# Side-chain swaps in a minibinder for a bacterial DUF3304 protein

The target is a bacterial DUF3304 domain-containing protein.

Target sequence: MIDTMKRHWLKLLGAALMGGCAQAQPAGRAVTTVTFNYTDRYLGDIAVDGAWTGGADAFGMGGGAEGLLAPSDPSRKAVLHVRWVVADIYDVASNTYSRRPDEPRTAEVPVAWPYPTSPGYLVLHFYPDGHVEAELEADRPKRRIPPPPGYHR

Starting binder sequence: DDEFLEEVEKLMKELLKKYFKSGNFDKSKIYKEFQHEYKEKFGDIDDDDKIKFAKQFEKVYKEFKELNKQ

The predicted pose of the binder on its target:
Amino acid sequence: MIDTMKRHWLKLLGAALMGGCAQAQPAGRAVTTVTFNYTDRYLGDIAVDGAWTGGADAFGMGGGAEGLLAPSDPSRKAVLHVRWVVADIYDVASNTYSRRPDEPRTAEVPVAWPYPTSPGYLVLHFYPDGHVEAELEADRPKRRIPPPPGYHR
Amino acid sequence: DDEFLEEVEKLMKELLKKYFKSGNFDKSKIYKEFQHEYKEKFGDIDDDDKIKFAKQFEKVYKEFKELNKQ
């Protein structure tokens, strides 16, 4: 019984492989995107290579895009197309946002080398001067810059 | 956790209905409002939930937009 089912399964896999040249498996490992916002602005509509990751509060965190593949070939430097919107400005003392006109941004962001053996996360860091850095992490990423004194999440 | 995610999804759908009825289809601004409403009801969004919520919101938004494509 089990051997008969294994043989049918192998025949089904064989048929899929004959048609599967059009359905090539993705190379590399799927990762979850995490974004750290080190600015005093709300960052909205954040997307990495078209995968939407939501937004990130001033001095906060965002993320959640899935389906992105970690680069695995060290001879091929991965570069991400990142878009976002710089929006409202946050005042730490009053814990309030003030409206500002939306400022769309894009950047071509290289993924820092070396890559971890088993990447789980693609991490983006948004800095106050407007530049963006990206890296792969195996474990839950941590922010590089603590929030300012008096920050109430 | 399935029950909590269903409650969170219900809040997302309520906000989407409200904003689409008023003619606002801006995913990013609706998601910002969801985060604000969530924080008022449940407190801070922890890091794991931030990841789950952005993914869940995009799913719900796409389904809602498809159902209301006219």

Every structure and binding effect described here was computed, and none was measured.

## 1. Arginine in place of Glu58

On this prediction, arginine in place of the binder's Glu58 would make binding much weaker. Glu58, in helix 3, had rested against the target's Trp52. Arginine formed a salt bridge with target Glu66 instead, and the binder shifted, suggesting that the new pairing drew it from a better position. The starting design remained the reference, the best design so far.

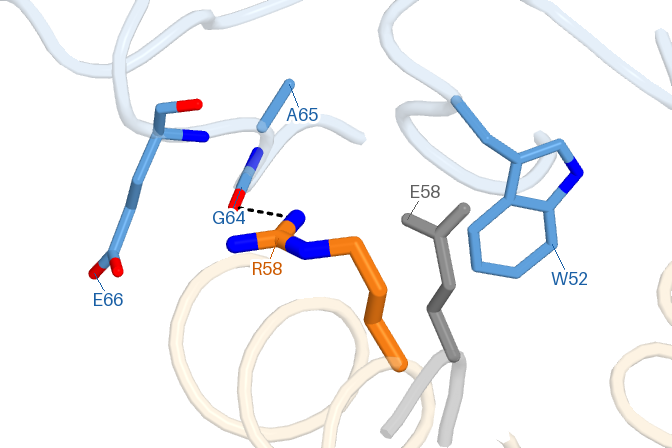
Arginine (new side chain, orange) in place of Glu58 (old, gray), with target Trp52 and Glu66 (blue). Here and below, any dashes link polar atoms that lie close in one sampled model; a bond that most other predictions lack is treated as absent in the text.

## 2. Glutamate in place of Asp48, asparagine in place of Lys55

Glutamate in place of Asp48 and asparagine in place of Lys55, both in helix 3, gave a poorer predicted binder than the reference. Position 48 kept its salt bridge to target Arg140. Position 55 traded a salt bridge with target Glu66 for hydrogen bonds to that residue and the Gly64 backbone, and the pose moved. Neither swap could be blamed alone, and both were dropped.

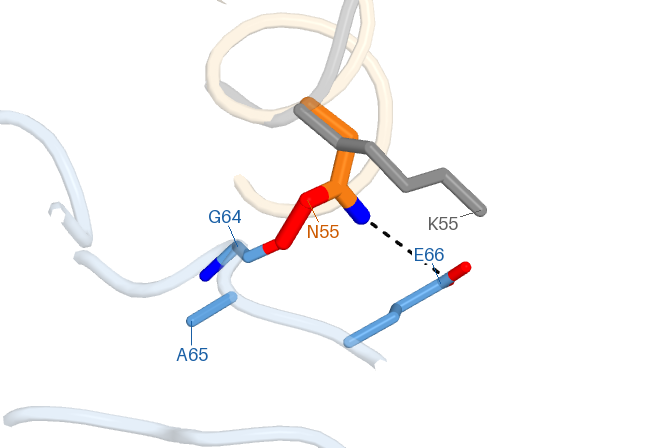
Asparagine in place of Lys55, with target Gly64 and Glu66.

## 3. Threonine in place of Ala54

With threonine in place of Ala54, predicted binding was enhanced. Alanine had only grazed the target from helix 3. Threonine settled against target Trp52, Thr53, Gly63 and Gly64 and hydrogen-bonded to the Gly63 backbone, although binder Tyr31 lost touch with target Gly54. Glycines leave backbone accessible, which probably suited a short side chain carrying both a methyl and a hydroxyl. This design became the reference.

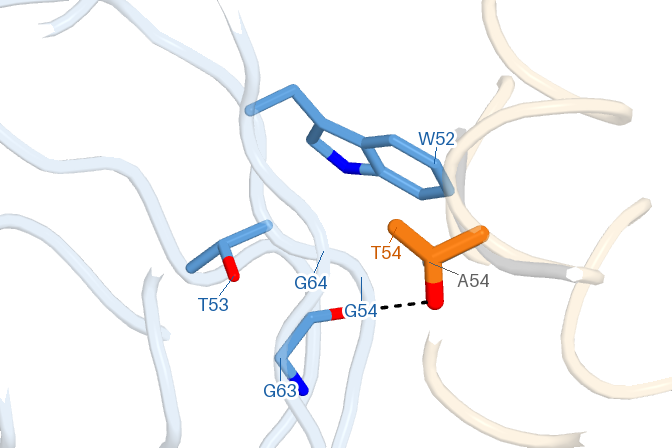
Threonine in place of Ala54, with target Trp52, Thr53, Gly63 and Gly64.

## 4. Glycine in place of Ser28, isoleucine in place of Lys55

Glycine in place of Ser28 and isoleucine in place of Lys55 were evaluated together, and this binder was predicted to bind more strongly than the reference. In helix 2, glycine gave up serine's hydrogen bond to the backbone of target Asp45. Isoleucine lay against target Gly64 and Glu66, as lysine had.

Elsewhere, binder Lys29 gained a salt bridge to target Asp102, while binder Tyr31 and Ile51 met target Gly54 and Gly64, respectively. The helices may have seated more snugly, but the credit could not be divided. Both swaps entered the reference.

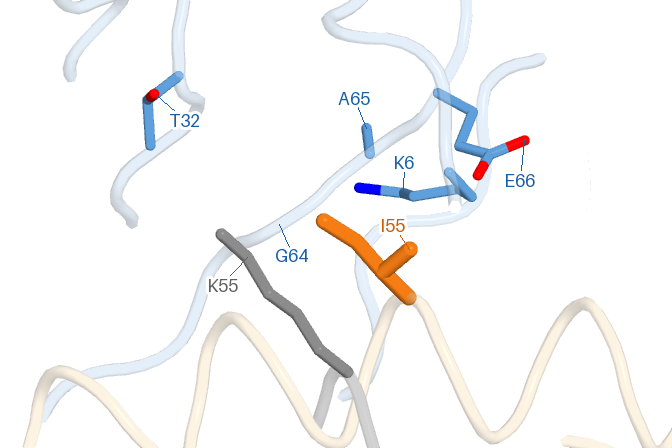
Isoleucine in place of Lys55, with target Gly64 and Glu66.

## 5. Glutamine in place of Thr54

The short version for glutamine in place of Thr54: much worse predicted binding. Glutamine touched target Gly54 and Gly63 but lost threonine's backbone hydrogen bond and its contacts with Trp52, Thr53 and Gly64. It was probably too long for this shallow site, and salt bridges gained elsewhere did not compensate. Threonine stayed.

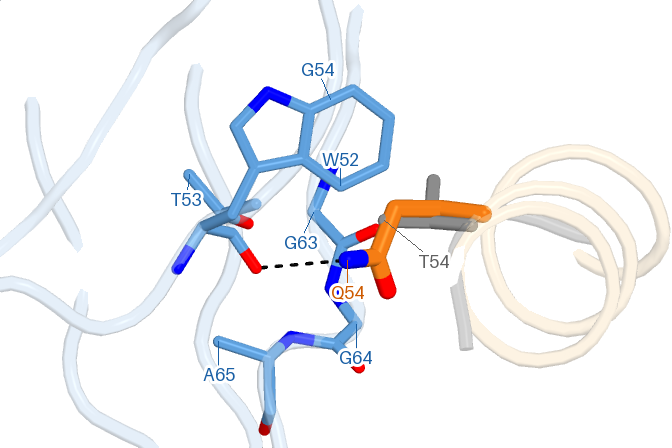
Glutamine in place of Thr54, with target Trp52, Gly54 and Gly63.

## 6. Methionine in place of Tyr31

The variant with methionine in place of Tyr31 was expected to bind less tightly than the reference. From helix 2, tyrosine had covered target Trp52 and Gly54, whereas methionine reached only Trp52. The binder moved, and its Gln35 lost a hydrogen bond to target Tyr42. A flat, rigid ring seemed to suit this surface better than a flexible chain, and tyrosine was kept.

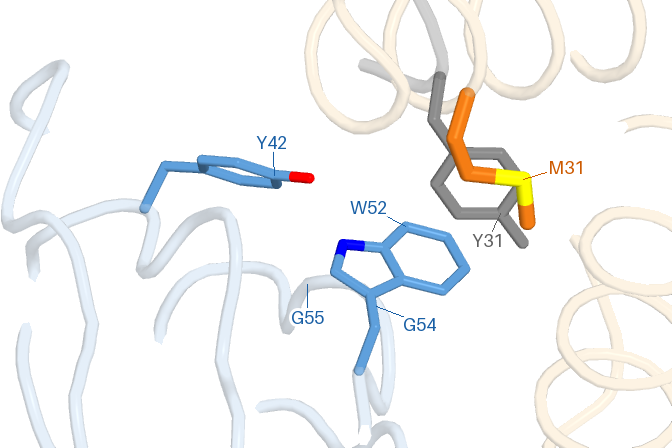
Methionine in place of Tyr31, with target Trp52 and Gly54.

## 7. Leucine in place of Glu9, valine in place of Ile51

On this prediction, leucine in place of Glu9 with valine in place of Ile51 would weaken binding. Position 9, in helix 1, made no lasting target contact either way. In helix 3, isoleucine had touched target Thr32, Met61 and Gly64, while valine met Gly63 and Gly64 in a shifted pose. That change was a possible cause, but neither swap was isolated, and neither was kept.

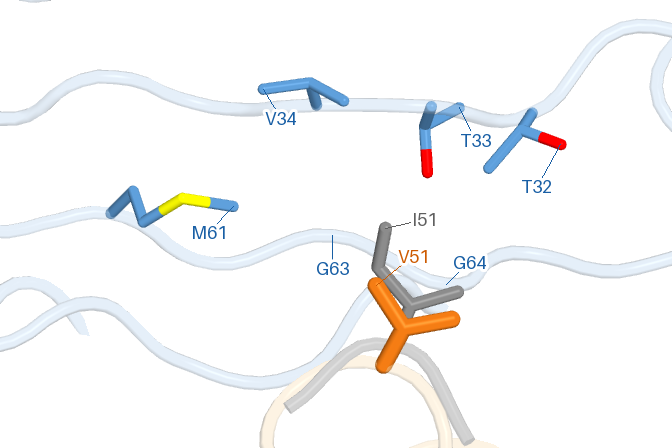
Valine in place of Ile51, with target Thr32, Met61, Gly63 and Gly64.

## 8. Aspartate in place of Glu9

Aspartate in place of Glu9 left the binder about on par with the reference in predicted binding. The pose shifted, but neither acid engaged the target steadily, so shortening the side chain presumably cost little. The reference stood.

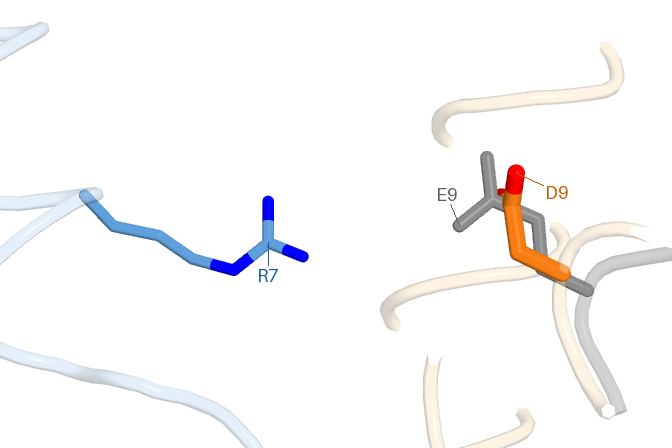
Aspartate in place of Glu9, with target Arg7.

## 9. Asparagine in place of Lys59

With asparagine in place of Lys59, predicted binding was preserved. Neither residue held a steady target contact from this helix 3 position. Changes elsewhere, including a salt bridge from binder Glu33 to target Arg99, brought no net benefit, and lysine remained.

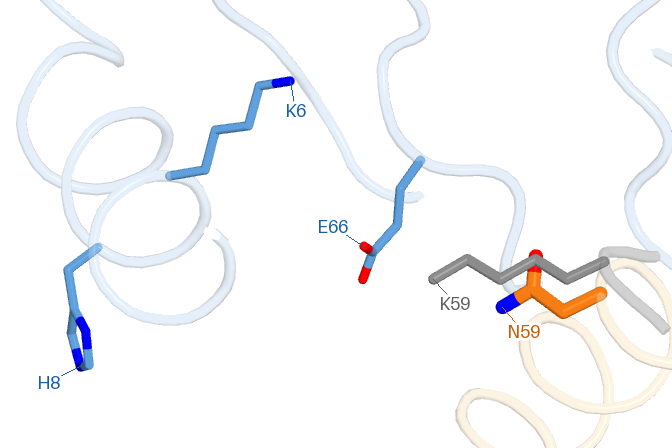
Asparagine in place of Lys59, with target Lys6, His8 and Glu66.

## 10. Isoleucine in place of Lys32

Isoleucine in place of Lys32 was evaluated, and this binder was predicted to bind about as strongly as the reference. Isoleucine kept the helix 2 contact with target Tyr42 but could not make lysine's salt bridge to Asp88. That bridge appeared dispensable, perhaps because exposed charges are already well satisfied by water. The swap was not adopted.

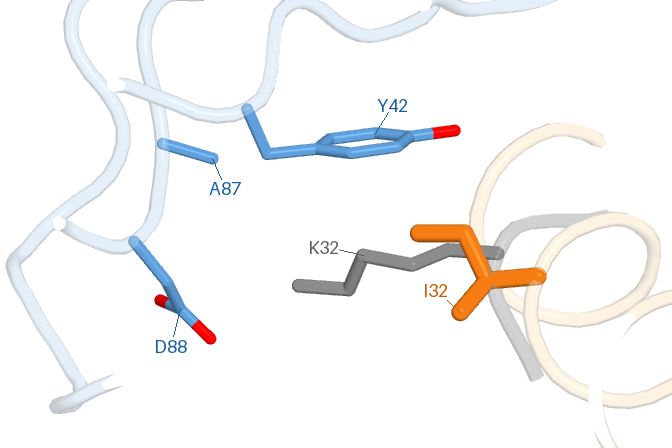
Isoleucine in place of Lys32, with target Tyr42 and Asp88.

## 11. Threonine in place of Asp47, asparagine in place of Lys59

The short version for threonine in place of Asp47 plus asparagine in place of Lys59: worse predicted binding. Position 47, in helix 3, still touched target Met61, and Asn59 brushed target Glu66. The pose changed, separating binder Ile51 from Met61 and breaking binder Gln35's hydrogen bond to target Tyr42. Since Asn59 alone had been neutral, Thr47 or the combination was the likelier cause. Both were discarded.

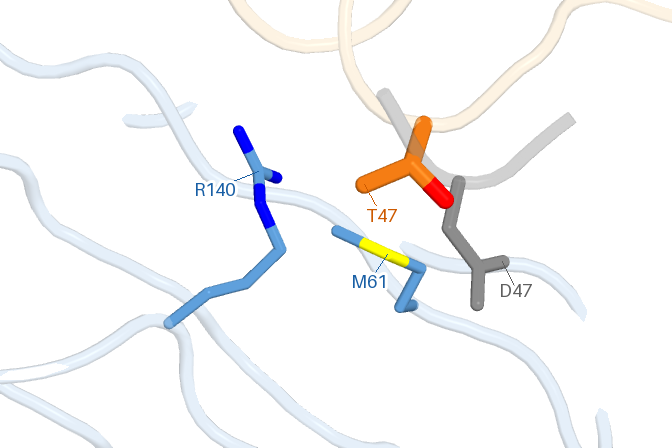
Threonine in place of Asp47, with target Met61 and Arg140.

## 12. Serine in place of Ile51

The variant with serine in place of Ile51 was expected to bind about as well as the reference. Serine only skimmed target Thr32, Gly63 and Gly64 and lost isoleucine's contact with Met61. The contacts did not explain this tolerance, which cautioned against blaming trial 7 simply on a smaller side chain. Isoleucine stayed.

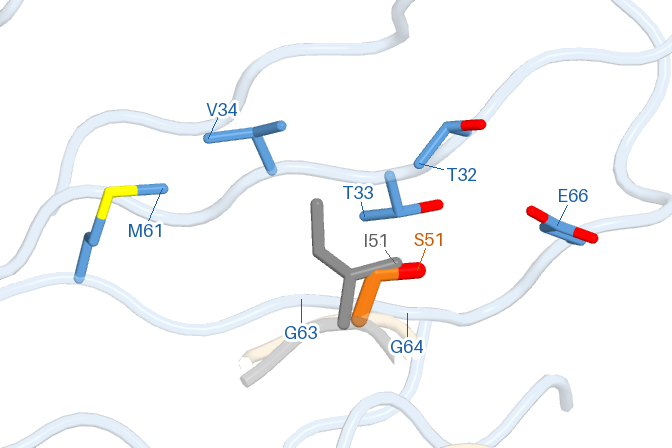
Serine in place of Ile51, with target Thr32, Met61, Gly63 and Gly64.

## 13. Tyrosine in place of His36

On this prediction, tyrosine in place of His36 would strengthen binding. Histidine, in helix 2, had made no steady target contact. Tyrosine hydrogen-bonded to target Asp88 and leaned against Tyr97 and Arg99, its longer reach and hydroxyl plausibly fitting this mixed aromatic and charged patch. As the pose adjusted, binder Glu33 paired with target Arg99 and binder Lys29 lost its bridge to target Asp102. This design became the reference.

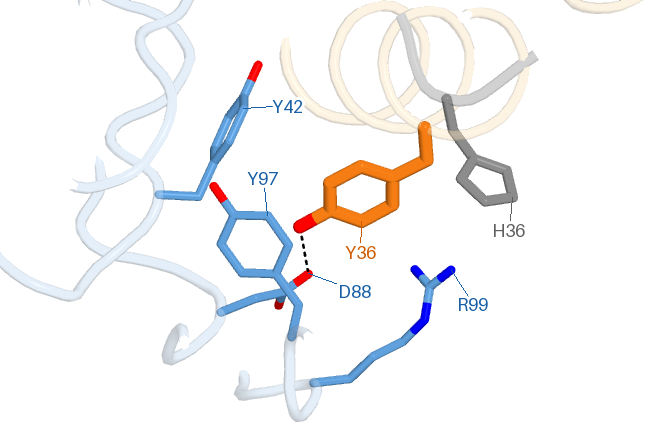
Tyrosine in place of His36, with target Asp88, Tyr97 and Arg99.

## 14. Asparagine in place of Glu58

Asparagine in place of Glu58 gave a binder predicted to be roughly level with the reference. Unlike arginine in trial 1, it stayed against target Trp52, suggesting that this contact mattered more than a negative charge. Glutamate was retained.

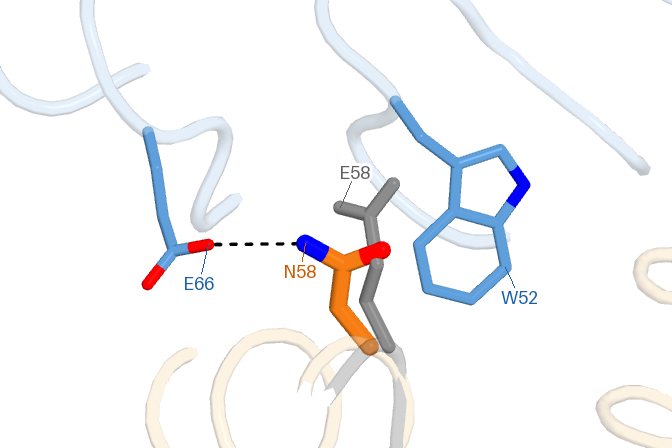
Asparagine in place of Glu58, with target Trp52 and Glu66 and the old binder laid onto the new pose.

## 15. Phenylalanine in place of Lys27, aspartate in place of Glu33

With phenylalanine in place of Lys27 and aspartate in place of Glu33, predicted binding was greatly diminished. These helix 2 positions kept their respective contacts with target Trp52 and Arg99, but binder Phe57 came away from Trp52. The added ring may have displaced it, although the contacts hardly explained so large a loss and neither swap was tested alone. Both were dropped.

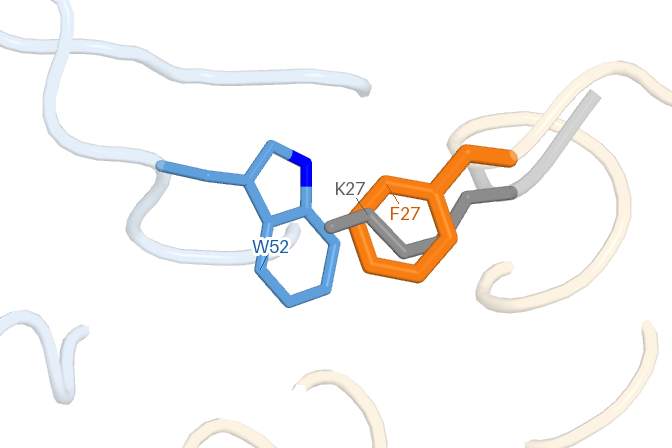
Phenylalanine in place of Lys27, with target Trp52.

## 16. Arginine in place of Lys27 and Lys32

Arginine in place of both Lys27 and Lys32 was evaluated, and predicted binding about matched the reference. Arg27 still lay on target Trp52 but came near the positive target Arg83. Arg32 kept the contact with target Tyr42 and the bridge to Asp88, adding a bridge to Asp102. Attraction and repulsion may have cancelled, and the lysines remained.

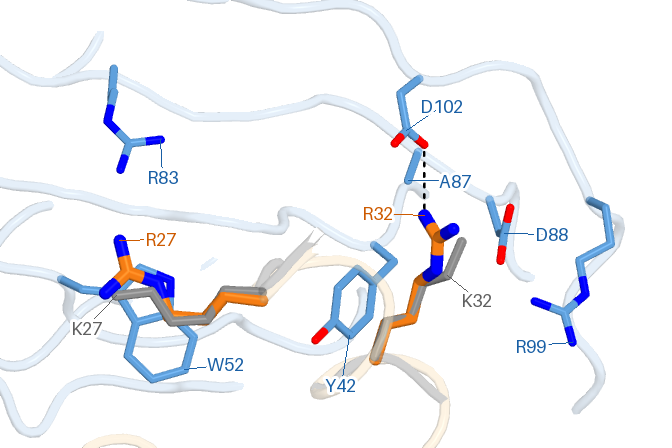
Arginine in place of Lys27 and Lys32, with target Trp52, Arg83, Asp88 and Asp102.

## 17. Glutamate in place of Asp2, alanine in place of Gly43

The short version for glutamate in place of Asp2 with alanine in place of Gly43: little predicted change. These positions, in helix 1 and the loop before helix 3, had no lasting target contact before or after, which probably explained the tolerance. Neither swap was carried forward.

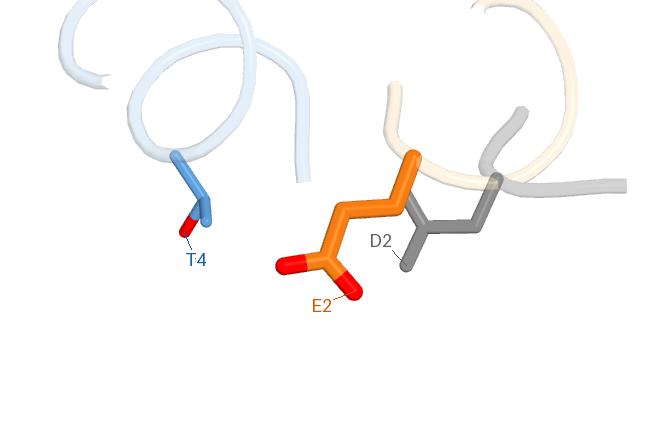
Glutamate in place of Asp2, with target Thr4.

## 18. Tyrosine in place of Phe57

The variant with tyrosine in place of Phe57 was expected to bind about as well as the reference. Either ring rested on target Trp52 from helix 3, and the added hydroxyl found no target partner. Phenylalanine stayed.

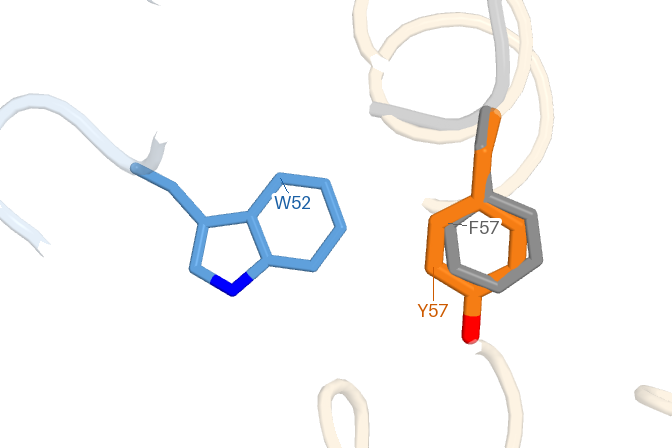
Tyrosine in place of Phe57, with target Trp52.

## 19. Tyrosine in place of Gly28

On this prediction, tyrosine in place of Gly28 would weaken binding. Glycine had just brushed target Asp45, whereas tyrosine pressed against Gly44, Asp45, Val85 and Asp102 and hydrogen-bonded to Asp102. The binder shifted, and its Lys32 fitted less closely against target Asp88. The bulky ring may have won its contacts at the expense of the helix's seating, and glycine was kept.

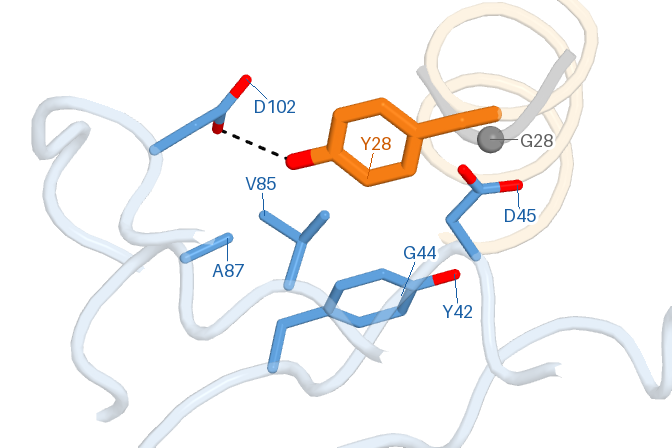
Tyrosine in place of Gly28, with target Gly44, Asp45, Val85 and Asp102.

## What this target wants from a binder

The best design came from trial 13 and carried Gly28, Tyr36, Thr54 and Ile55. Its modelled interface was confident, and its predicted binding was far better than that of the start.

Final binder sequence: DDEFLEEVEKLMKELLKKYFKSGNFDKGKIYKEFQYEYKEKFGDIDDDDKIKFTIQFEKVYKEFKELNKQ

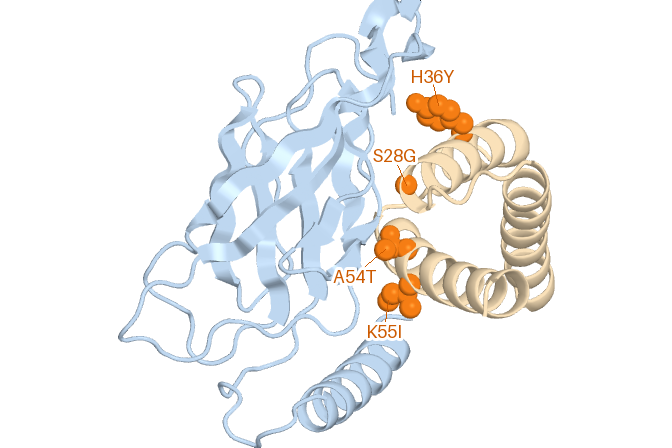
The final complex, with the target pale blue, the binder pale orange and side chains that differ from the start as orange spheres.

The predictions favored an interface built from helices 2 and 3, with binder Lys27, Tyr31, Phe57 and Glu58 gathered around target Trp52. Tyrosine beat methionine at 31, either ring served at 57, and position 58 needed no charge. The clearest individual gains came from threonine at 54, short enough to fit against the target's glycines and bond to their backbone, and tyrosine at 36, reaching target Asp88, Tyr97 and Arg99. Glycine at 28 and isoleucine at 55 were favored as a pair.

Binder positions 32 and 51 touched the target yet tolerated quite different side chains. Binder Gln35, Lys39 and Asp48 kept polar links to target Tyr42, Asp57 and Arg140, respectively, though their importance was not isolated.

The predictions argued against arginine at 58, glutamine at 54 and a bulky ring at 28, and less specifically against threonine at 47 and Phe27 combined with Asp33. Overall, they favored side chains that fitted the target's surface over those that merely added a salt bridge or more contact.